Student: Which surface does this minibinder cover on bacterial small ribosomal subunit protein uS9?

Target: MNTISGRRKEATAVVRLTKGTGVVTVNKKSIDEYFGRDVAKMIVRQPLVLTKNAEAYDVDAKVQGGGSFGQAGAIRLAISKALLEENPELRAELKKAGYLTRDSRVKERKKVGLKKARKSPQFSKR

Starting binder: GEEGERQKGEMIDLLIDFVYSMGLMMYESMTADDLRDSLRSLGRLHVDQYIEEFPAIEMTEEEKDALVDAVVEYYVKKFFQ

This is the structural model for those sequences.
């Protein structure tokens, strides 16, 4: 079975999906041991939860480079590609969620209208 | 500094992605008010944990809340149009 790669920022990942019960390992550790941050673990699981496959596959991931958020993104991309290979009907759903691209959502900043939040003075008055 | 501002931009991009993705999975099962509350909590967790990893990003608590509120309000409105 083919390994599937993904990349996010400076992080690269390869994953293998096998039929299983939802066990996710990263660099030979459980996802909980490897990622100390809950958000990184959530990012990794997003494509599996979205496609209702969280208990259908085991994931064996190897990742290197970047920080934990970049690594989680790289793994997410690799899982999404692997799910697409297993079931091409998932393409529209995975694409809609943005899980098949490694690019940031710079375009969405404009749509969200974050000028105040991003352009607020960074003053410390204290 | 310049590094902190670059990292903040990257954090904002990832926050937007995270809030959209979580909202997409959740919005059909809850009210707009419940989704807003949930996404605010999740978005704030994302910001706090990102800054723990990238402490050159300097934001007050008020700035963090304002950022999260802006992203969350946009997507809650979008999902419930």
């Amino acid at each position: 079975m083919n390994t599937i790669s993904g990349r996010r920022k400076e992080a690269t990942a390869v994953v293998r999906l096998t039929k299983g019960t939802g066990v996710v390992t990263v660099n030979k550790k459980s996802i909980d041991e490897y990622f100390g941050r809950d958000v990184a673990k959530m990012i990794v699981r997003q494509p599996l939860v979205l496609t209702k496959n969280a208990e259908a596959y085991d994931v064996d991931a190897k990742v290197q480079g970047g920080g934990s958020f970049g690594q989680a993104g790289a793994i997410r991309l690799a899982i999404s590609k692997a799910l697409l290979e297993e079931n091409p009907e998932l393409r529209a759903e995975l694409k809609k969620a943005g899980y098949l691209t490694r690019d940031s959502r710079v375009k969405e900043r404009k749509k969200v209208g974050l000028k105040k939040a991003r352009k607020s003075p960074q003053f410390s008055k204290r | 500094g310049e590094e902190g501002e670059r990292q903040k931009g990257e954090m904002i991009d990832l926050l937007i992605d995270f809030v959209y993705s979580m909202g997409l999975m959740m919005y059909e099962s809850m009210t707009a008010d419940d989704l807003r509350d949930s996404l605010r909590s999740l978005g704030r967790l994302h910001v706090d944990q990102y800054i723990e990893e990238f402490p050159a990003i300097e934001m007050t608590e008020e700035e963090k809340d304002a950022l999260v509120d802006a992203v969350v309000e946009y997507y809650v409105k979008k999902f419930f149009q």

Tutor: It covers a hydrophobic helical patch, including target Val39, Met42 and Ile43, and neighbouring stretches rich in arginine and lysine. All structures and outcomes here are computed, with nothing measured in a lab. Each step modifies the template, the best design so far.

Student: Binder Glu52, in helix 2, forms a salt bridge with target Arg37. How does affinity compare after Glu52Asp?

Tutor: Predicted affinity is higher, so this becomes the template. Aspartate keeps the bridge and also rests against Arg37, perhaps because the shorter chain fits more snugly.

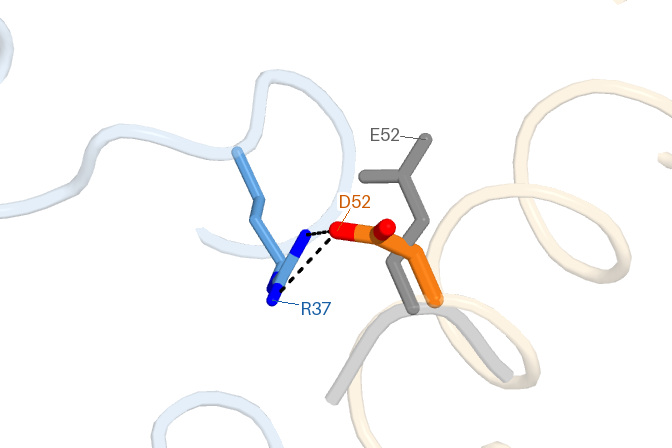
Glu52Asp beside target Arg37, with the old side chain gray, the new one orange and target residues blue. Each close-up shows one of several predicted models, with close polar atoms joined by dashes; the description keeps to bonds found in a majority of the models.

Student: Binder His46, also in helix 2, touches target Val39 and Phe69. Would His46Phe be preferred?

Tutor: Yes, it is predicted to bind better and is kept. Phenylalanine meets the same partners, and its nonpolar ring probably suits them better.

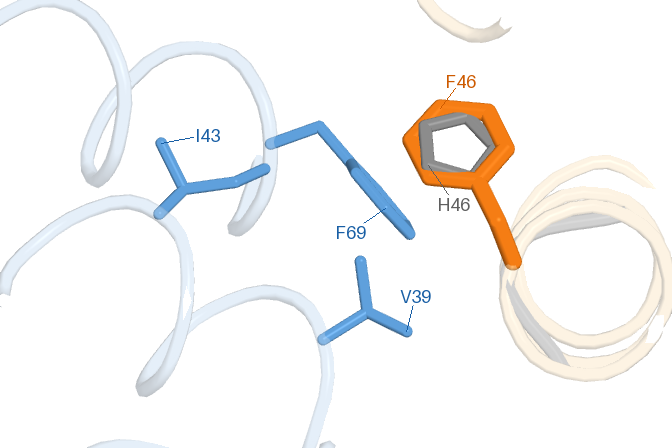
His46Phe with target Val39, Ile43 and Phe69.

Student: In helix 1, binder Phe18 contacts target Val39, Met42 and Ile43, while binder Tyr20 touches target Ala97 and Arg105 and hydrogen-bonds to the Lys96 backbone. Is Phe18Trp with Tyr20Trp worth synthesizing?

Tutor: No, predicted binding is worse, so the template stays. Trp18 keeps its partners; Trp20 keeps the hydrogen bond but leans on Lys96 instead of Ala97 and Arg105. The larger rings may fit poorly, though neither can be blamed separately.

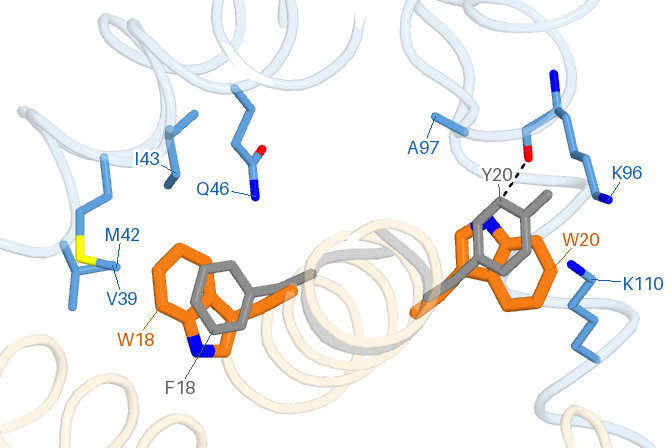
Phe18Trp and Tyr20Trp with target Val39, Met42, Ile43, Lys96 and Ala97.

Student: Binder Gln49, in helix 2, touches target Arg37 and Val39 and hydrogen-bonds to the backbone of Asp38 and Val39. True or false: Gln49Glu weakens binding.

Tutor: False; predicted binding is about equal, and Gln49 stays. Glutamate preserves those hydrogen bonds, perhaps offsetting its unfavourable closeness to the negative Asp38.

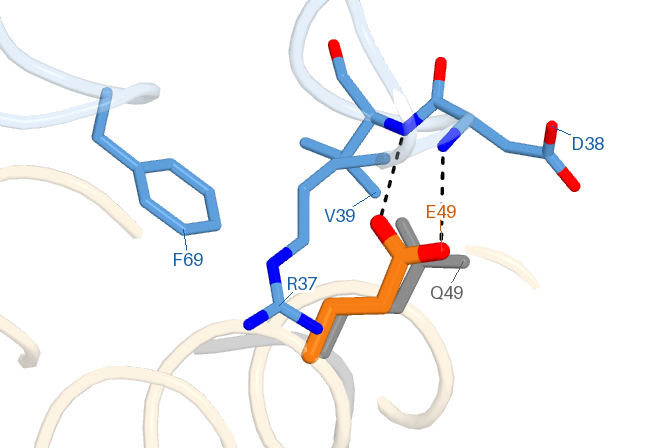
Gln49Glu with target Arg37, Asp38 and Val39.

Student: Would Phe46Ala with Gln49Val destabilise the complex? They replace the ring against target Val39 and Phe69 and the amide bonded to the target backbone.

Tutor: Yes, the predicted loss is large, and both are dropped. Ala46 reaches only Val39. Val49 touches target Arg37 and Phe69, and its backbone bonds to Arg37, but the Asp38 and Val39 hydrogen bonds vanish. Binder Glu53 also loses its Arg37 salt bridge. Either replacement could be responsible.

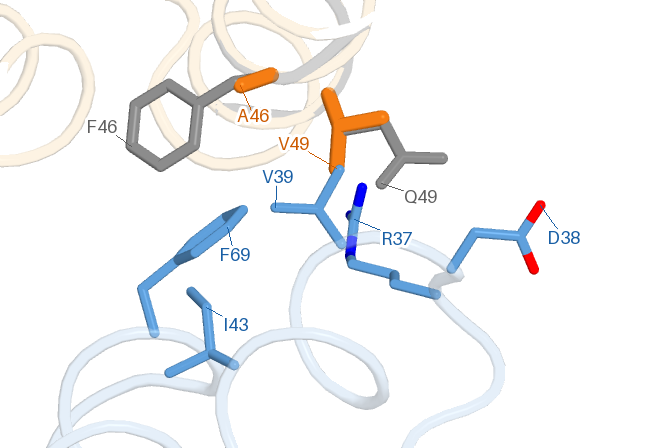
Phe46Ala and Gln49Val with target Arg37, Asp38, Val39 and Phe69.

Student: Binder Glu5, early in helix 1, grazes target Arg118. How does Glu5Asp compare?

Tutor: Predicted affinity is roughly unchanged, so Glu5 remains. Aspartate makes no lasting contact, suggesting there was little to lose.

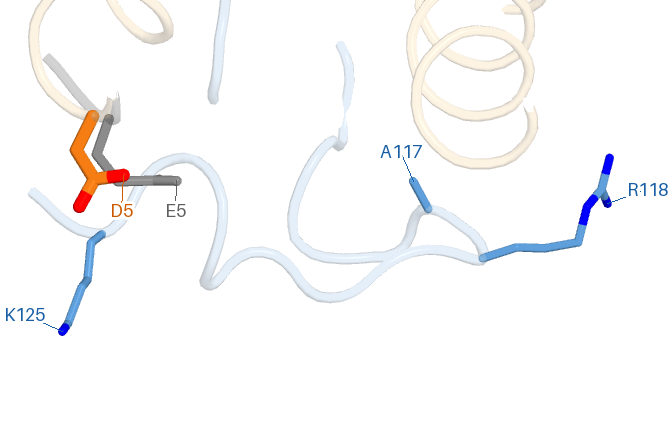
Glu5Asp near target Ala117, Arg118 and Lys125.

Student: Binder Tyr75, in helix 3, hydrogen-bonds to target Glu108. Would Tyr75Phe be preferred?

Tutor: Neither is favoured in the prediction, so tyrosine stays. Phenylalanine still lies against Glu108, and binder Tyr74 takes up a hydrogen bond to it, possibly compensating.

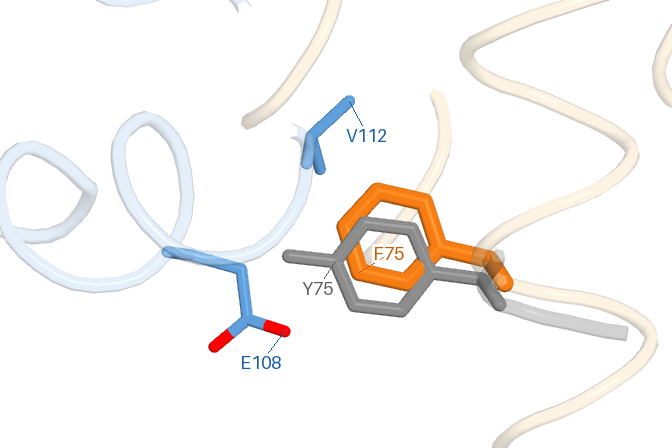
Tyr75Phe with target Glu108 and Val112.

Student: Is Gln49Arg worth making, at the binder glutamine bonded to the backbone of target Asp38 and Val39?

Tutor: No, predicted binding is far worse, and it is discarded. Arginine touches Val39 and bonds to target Arg37 through its backbone, but loses glutamine's hydrogen bonds and brings positive charge near Arg37. Binder Glu53 again loses its salt bridge. Repulsion and lost bonds plausibly both contribute.

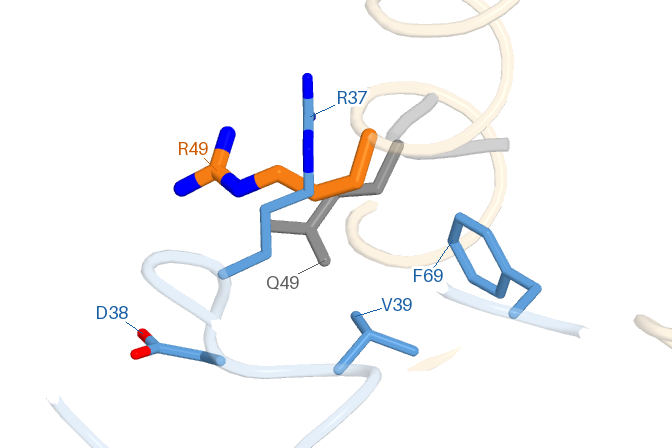
Gln49Arg with target Arg37, Asp38 and Val39.

Student: In helix 1, binder Leu14 brushes target Arg8, and binder Met25 contacts target Gln46, Val49 and Leu50. True or false: Leu14Asp with Met25Ile weakens binding.

Tutor: False; predicted binding improves, and both join the template. Asp14 forms salt bridges with target Arg8 and Lys9, Ile25 keeps methionine's partners, and binder Tyr50 gains a hydrogen bond to Lys9. Charge pairing is a plausible cause, but neither replacement is tested alone.

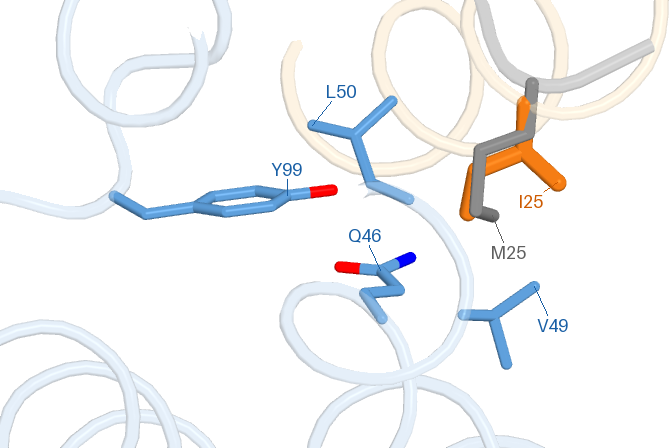
Met25Ile with target Gln46, Val49, Leu50 and Tyr99.

Student: Binder Val76, in helix 3, has no persistent target contact. Would Val76Ile destabilise the complex?

Tutor: No, modelled stability is about the same, and valine stays. Isoleucine does not engage the target either, which likely explains it.

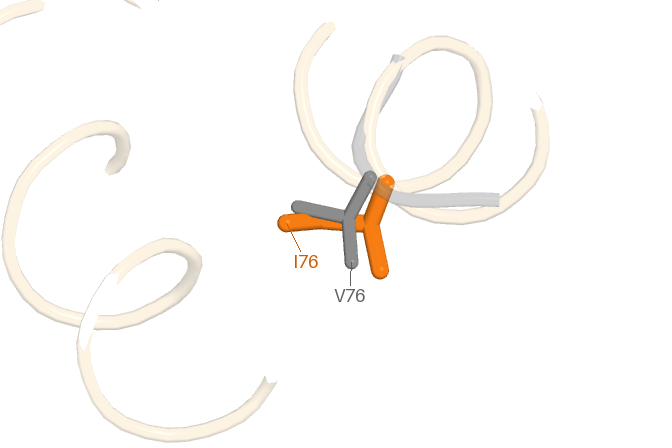
Val76Ile, with no target residue close enough to show.

Student: Binder Phe46 sits against target Val39 and Phe69. How does affinity compare with Phe46Val?

Tutor: It is predicted to be far lower, so phenylalanine stays. Valine, like alanine earlier, reaches only Val39, and binder Glu53 also loses touch with Phe69. A ring seems necessary to span both target residues.

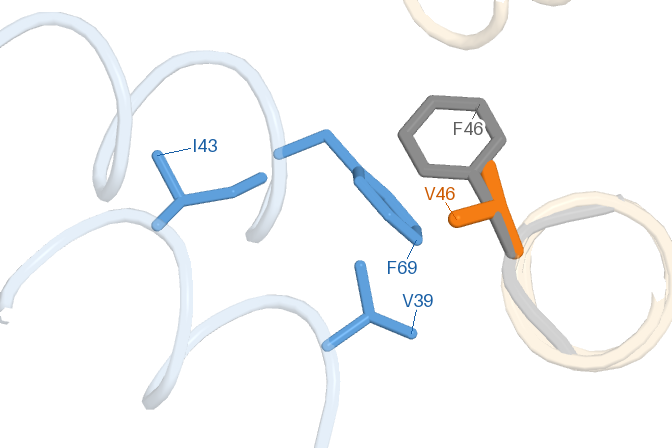
Phe46Val with target Val39, Ile43 and Phe69.

Student: Would Phe18Leu be preferred, where the binder's ring covers target Val39, Met42 and Ile43?

Tutor: No, the template is predicted to bind far better and stands. Leucine retains only Val39. It is hydrophobic but apparently too small for this patch, whereas tryptophan kept all these contacts.

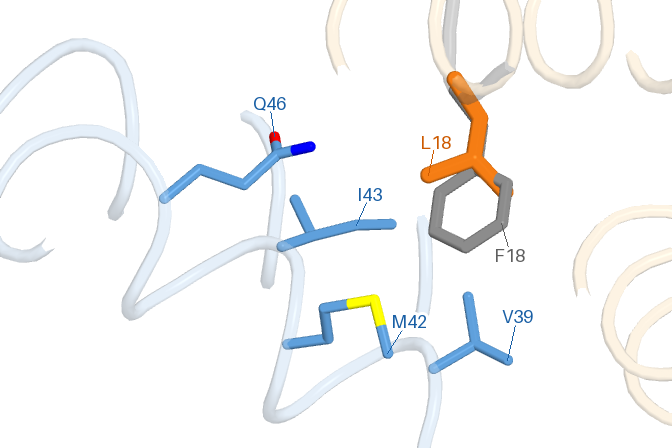
Phe18Leu with target Val39, Met42, Ile43 and Gln46.

Student: In the current template, binder Gln49 still touches target Arg37 and bonds to the Asp38 and Val39 backbone. Is Gln49Glu worth synthesizing here?

Tutor: Probably not; predicted binding is unchanged, and glutamine remains. Glutamate again holds those bonds despite the nearby Asp38 charge, and adds a backbone bond to Arg37. Shape and hydrogen bonding seem to matter more than neutrality.

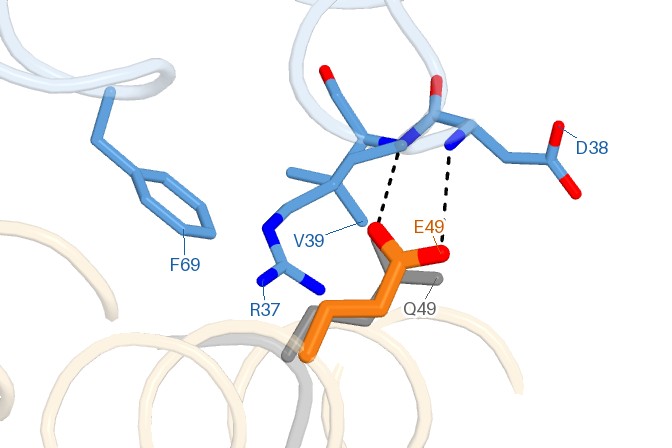
Gln49Glu with target Arg37, Asp38, Val39 and Phe69.

Student: True or false: replacing that same backbone-bonded glutamine through Gln49Trp weakens binding.

Tutor: True, the predicted drop is large, and it is set aside. Tryptophan spreads over target Arg37, Val39, Ala40, Ile43, Ser68 and Phe69 and hydrogen-bonds to Ser68. Yet the bonds to the Asp38 and Val39 backbone disappear, as with valine and arginine, and binder Phe18 loses target Met42. Broader contact apparently cannot replace those bonds.

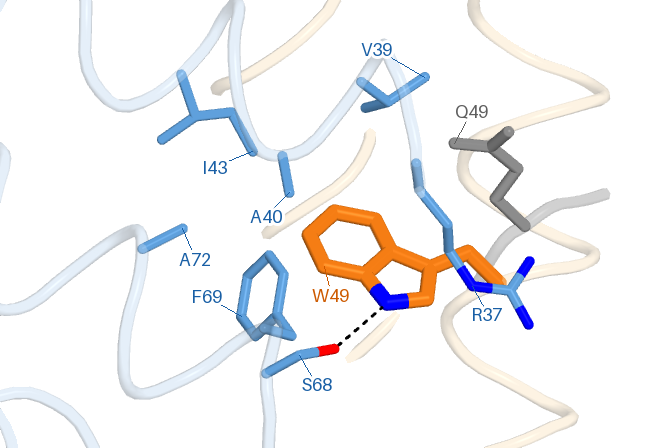
Gln49Trp with target Arg37, Val39, Ala40, Ile43, Ser68 and Phe69.

Student: Binder Leu45, in helix 2, leans on target Val39. Would Leu45Val destabilise the complex?

Tutor: No, computed stability holds about level, and leucine stays. Valine only skims Val39, so this contact is probably secondary.

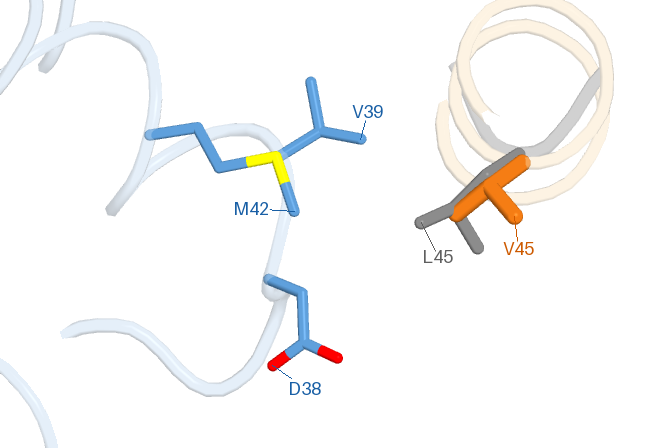
Leu45Val with target Asp38, Val39 and Met42.

Student: Binder Tyr74, in helix 3, lies against target Lys111 and Val112. How does Tyr74Val compare?

Tutor: Predicted affinity is comparable, and tyrosine is retained. Valine merely grazes target Leu114, and the binder shifts, its Asp13 trading a salt bridge with target Arg109 for one with Arg118. That rearrangement may compensate for the missing ring.

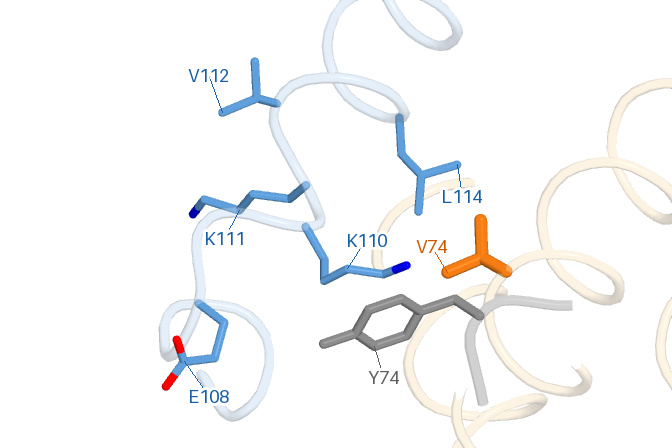
Tyr74Val with target Lys111, Val112 and Leu114.

Student: Binder Glu10, in helix 1, forms a salt bridge with target Lys9, and binder Glu63, in helix 3, brushes target Ser120 and Phe123. Would Glu10Pro with Glu63Lys be preferred?

Tutor: No; the pair is predicted to match the template, which stays. Pro10 lightly touches target Lys9 and Arg109, and Lys63 has no lasting contact. The lost bridge may be dispensable because binder Asp14 also pairs with Lys9.

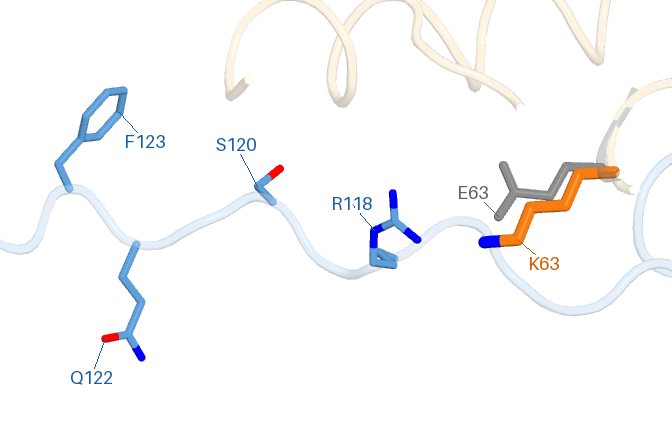
Glu63Lys near target Arg118, Ser120, Gln122 and Phe123.

Student: Which design is best overall?

Tutor: The one carrying Glu52Asp, His46Phe, Leu14Asp and Met25Ile. It is predicted to bind far better than the start, with a confidently modelled interface.

Final binder: GEEGERQKGEMIDDLIDFVYSMGLIMYESMTADDLRDSLRSLGRLFVDQYIDEFPAIEMTEEEKDALVDAVVEYYVKKFFQ

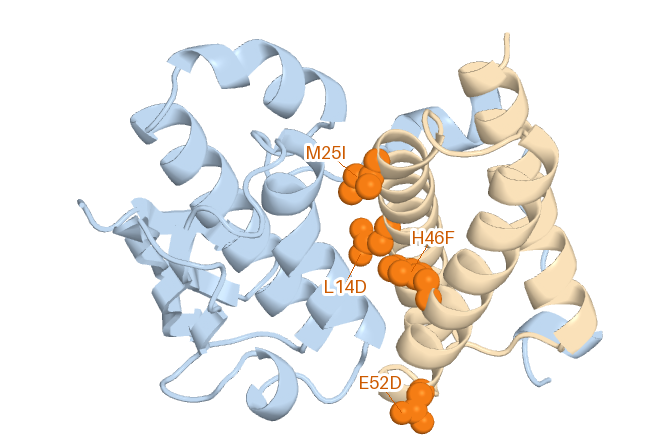
The final complex, with the target pale blue, the binder pale orange and side chains that differ from the start as orange spheres.

Student: What does this target want from a binder?

Tutor: The predictions favour phenylalanine at binder positions 18 and 46, covering target Val39, Met42, Ile43 and Phe69. Binder position 49 wants glutamine or glutamate to hydrogen-bond with the target backbone at Asp38 and Val39. Around that core, they favour acidic groups facing the target's positive charges: Asp52 by Arg37 and, with less certain credit, Asp14 by Arg8 and Lys9, which arrived alongside the hydrophobic Ile25.

Binder positions 5, 10, 45, 63, 74, 75 and 76 tolerate the replacements tried, without predicted gain. The predictions argue against small aliphatic side chains at 18 or 46, paired tryptophans at 18 and 20, and anything at 49 that gives up its hydrogen bonds to the target backbone.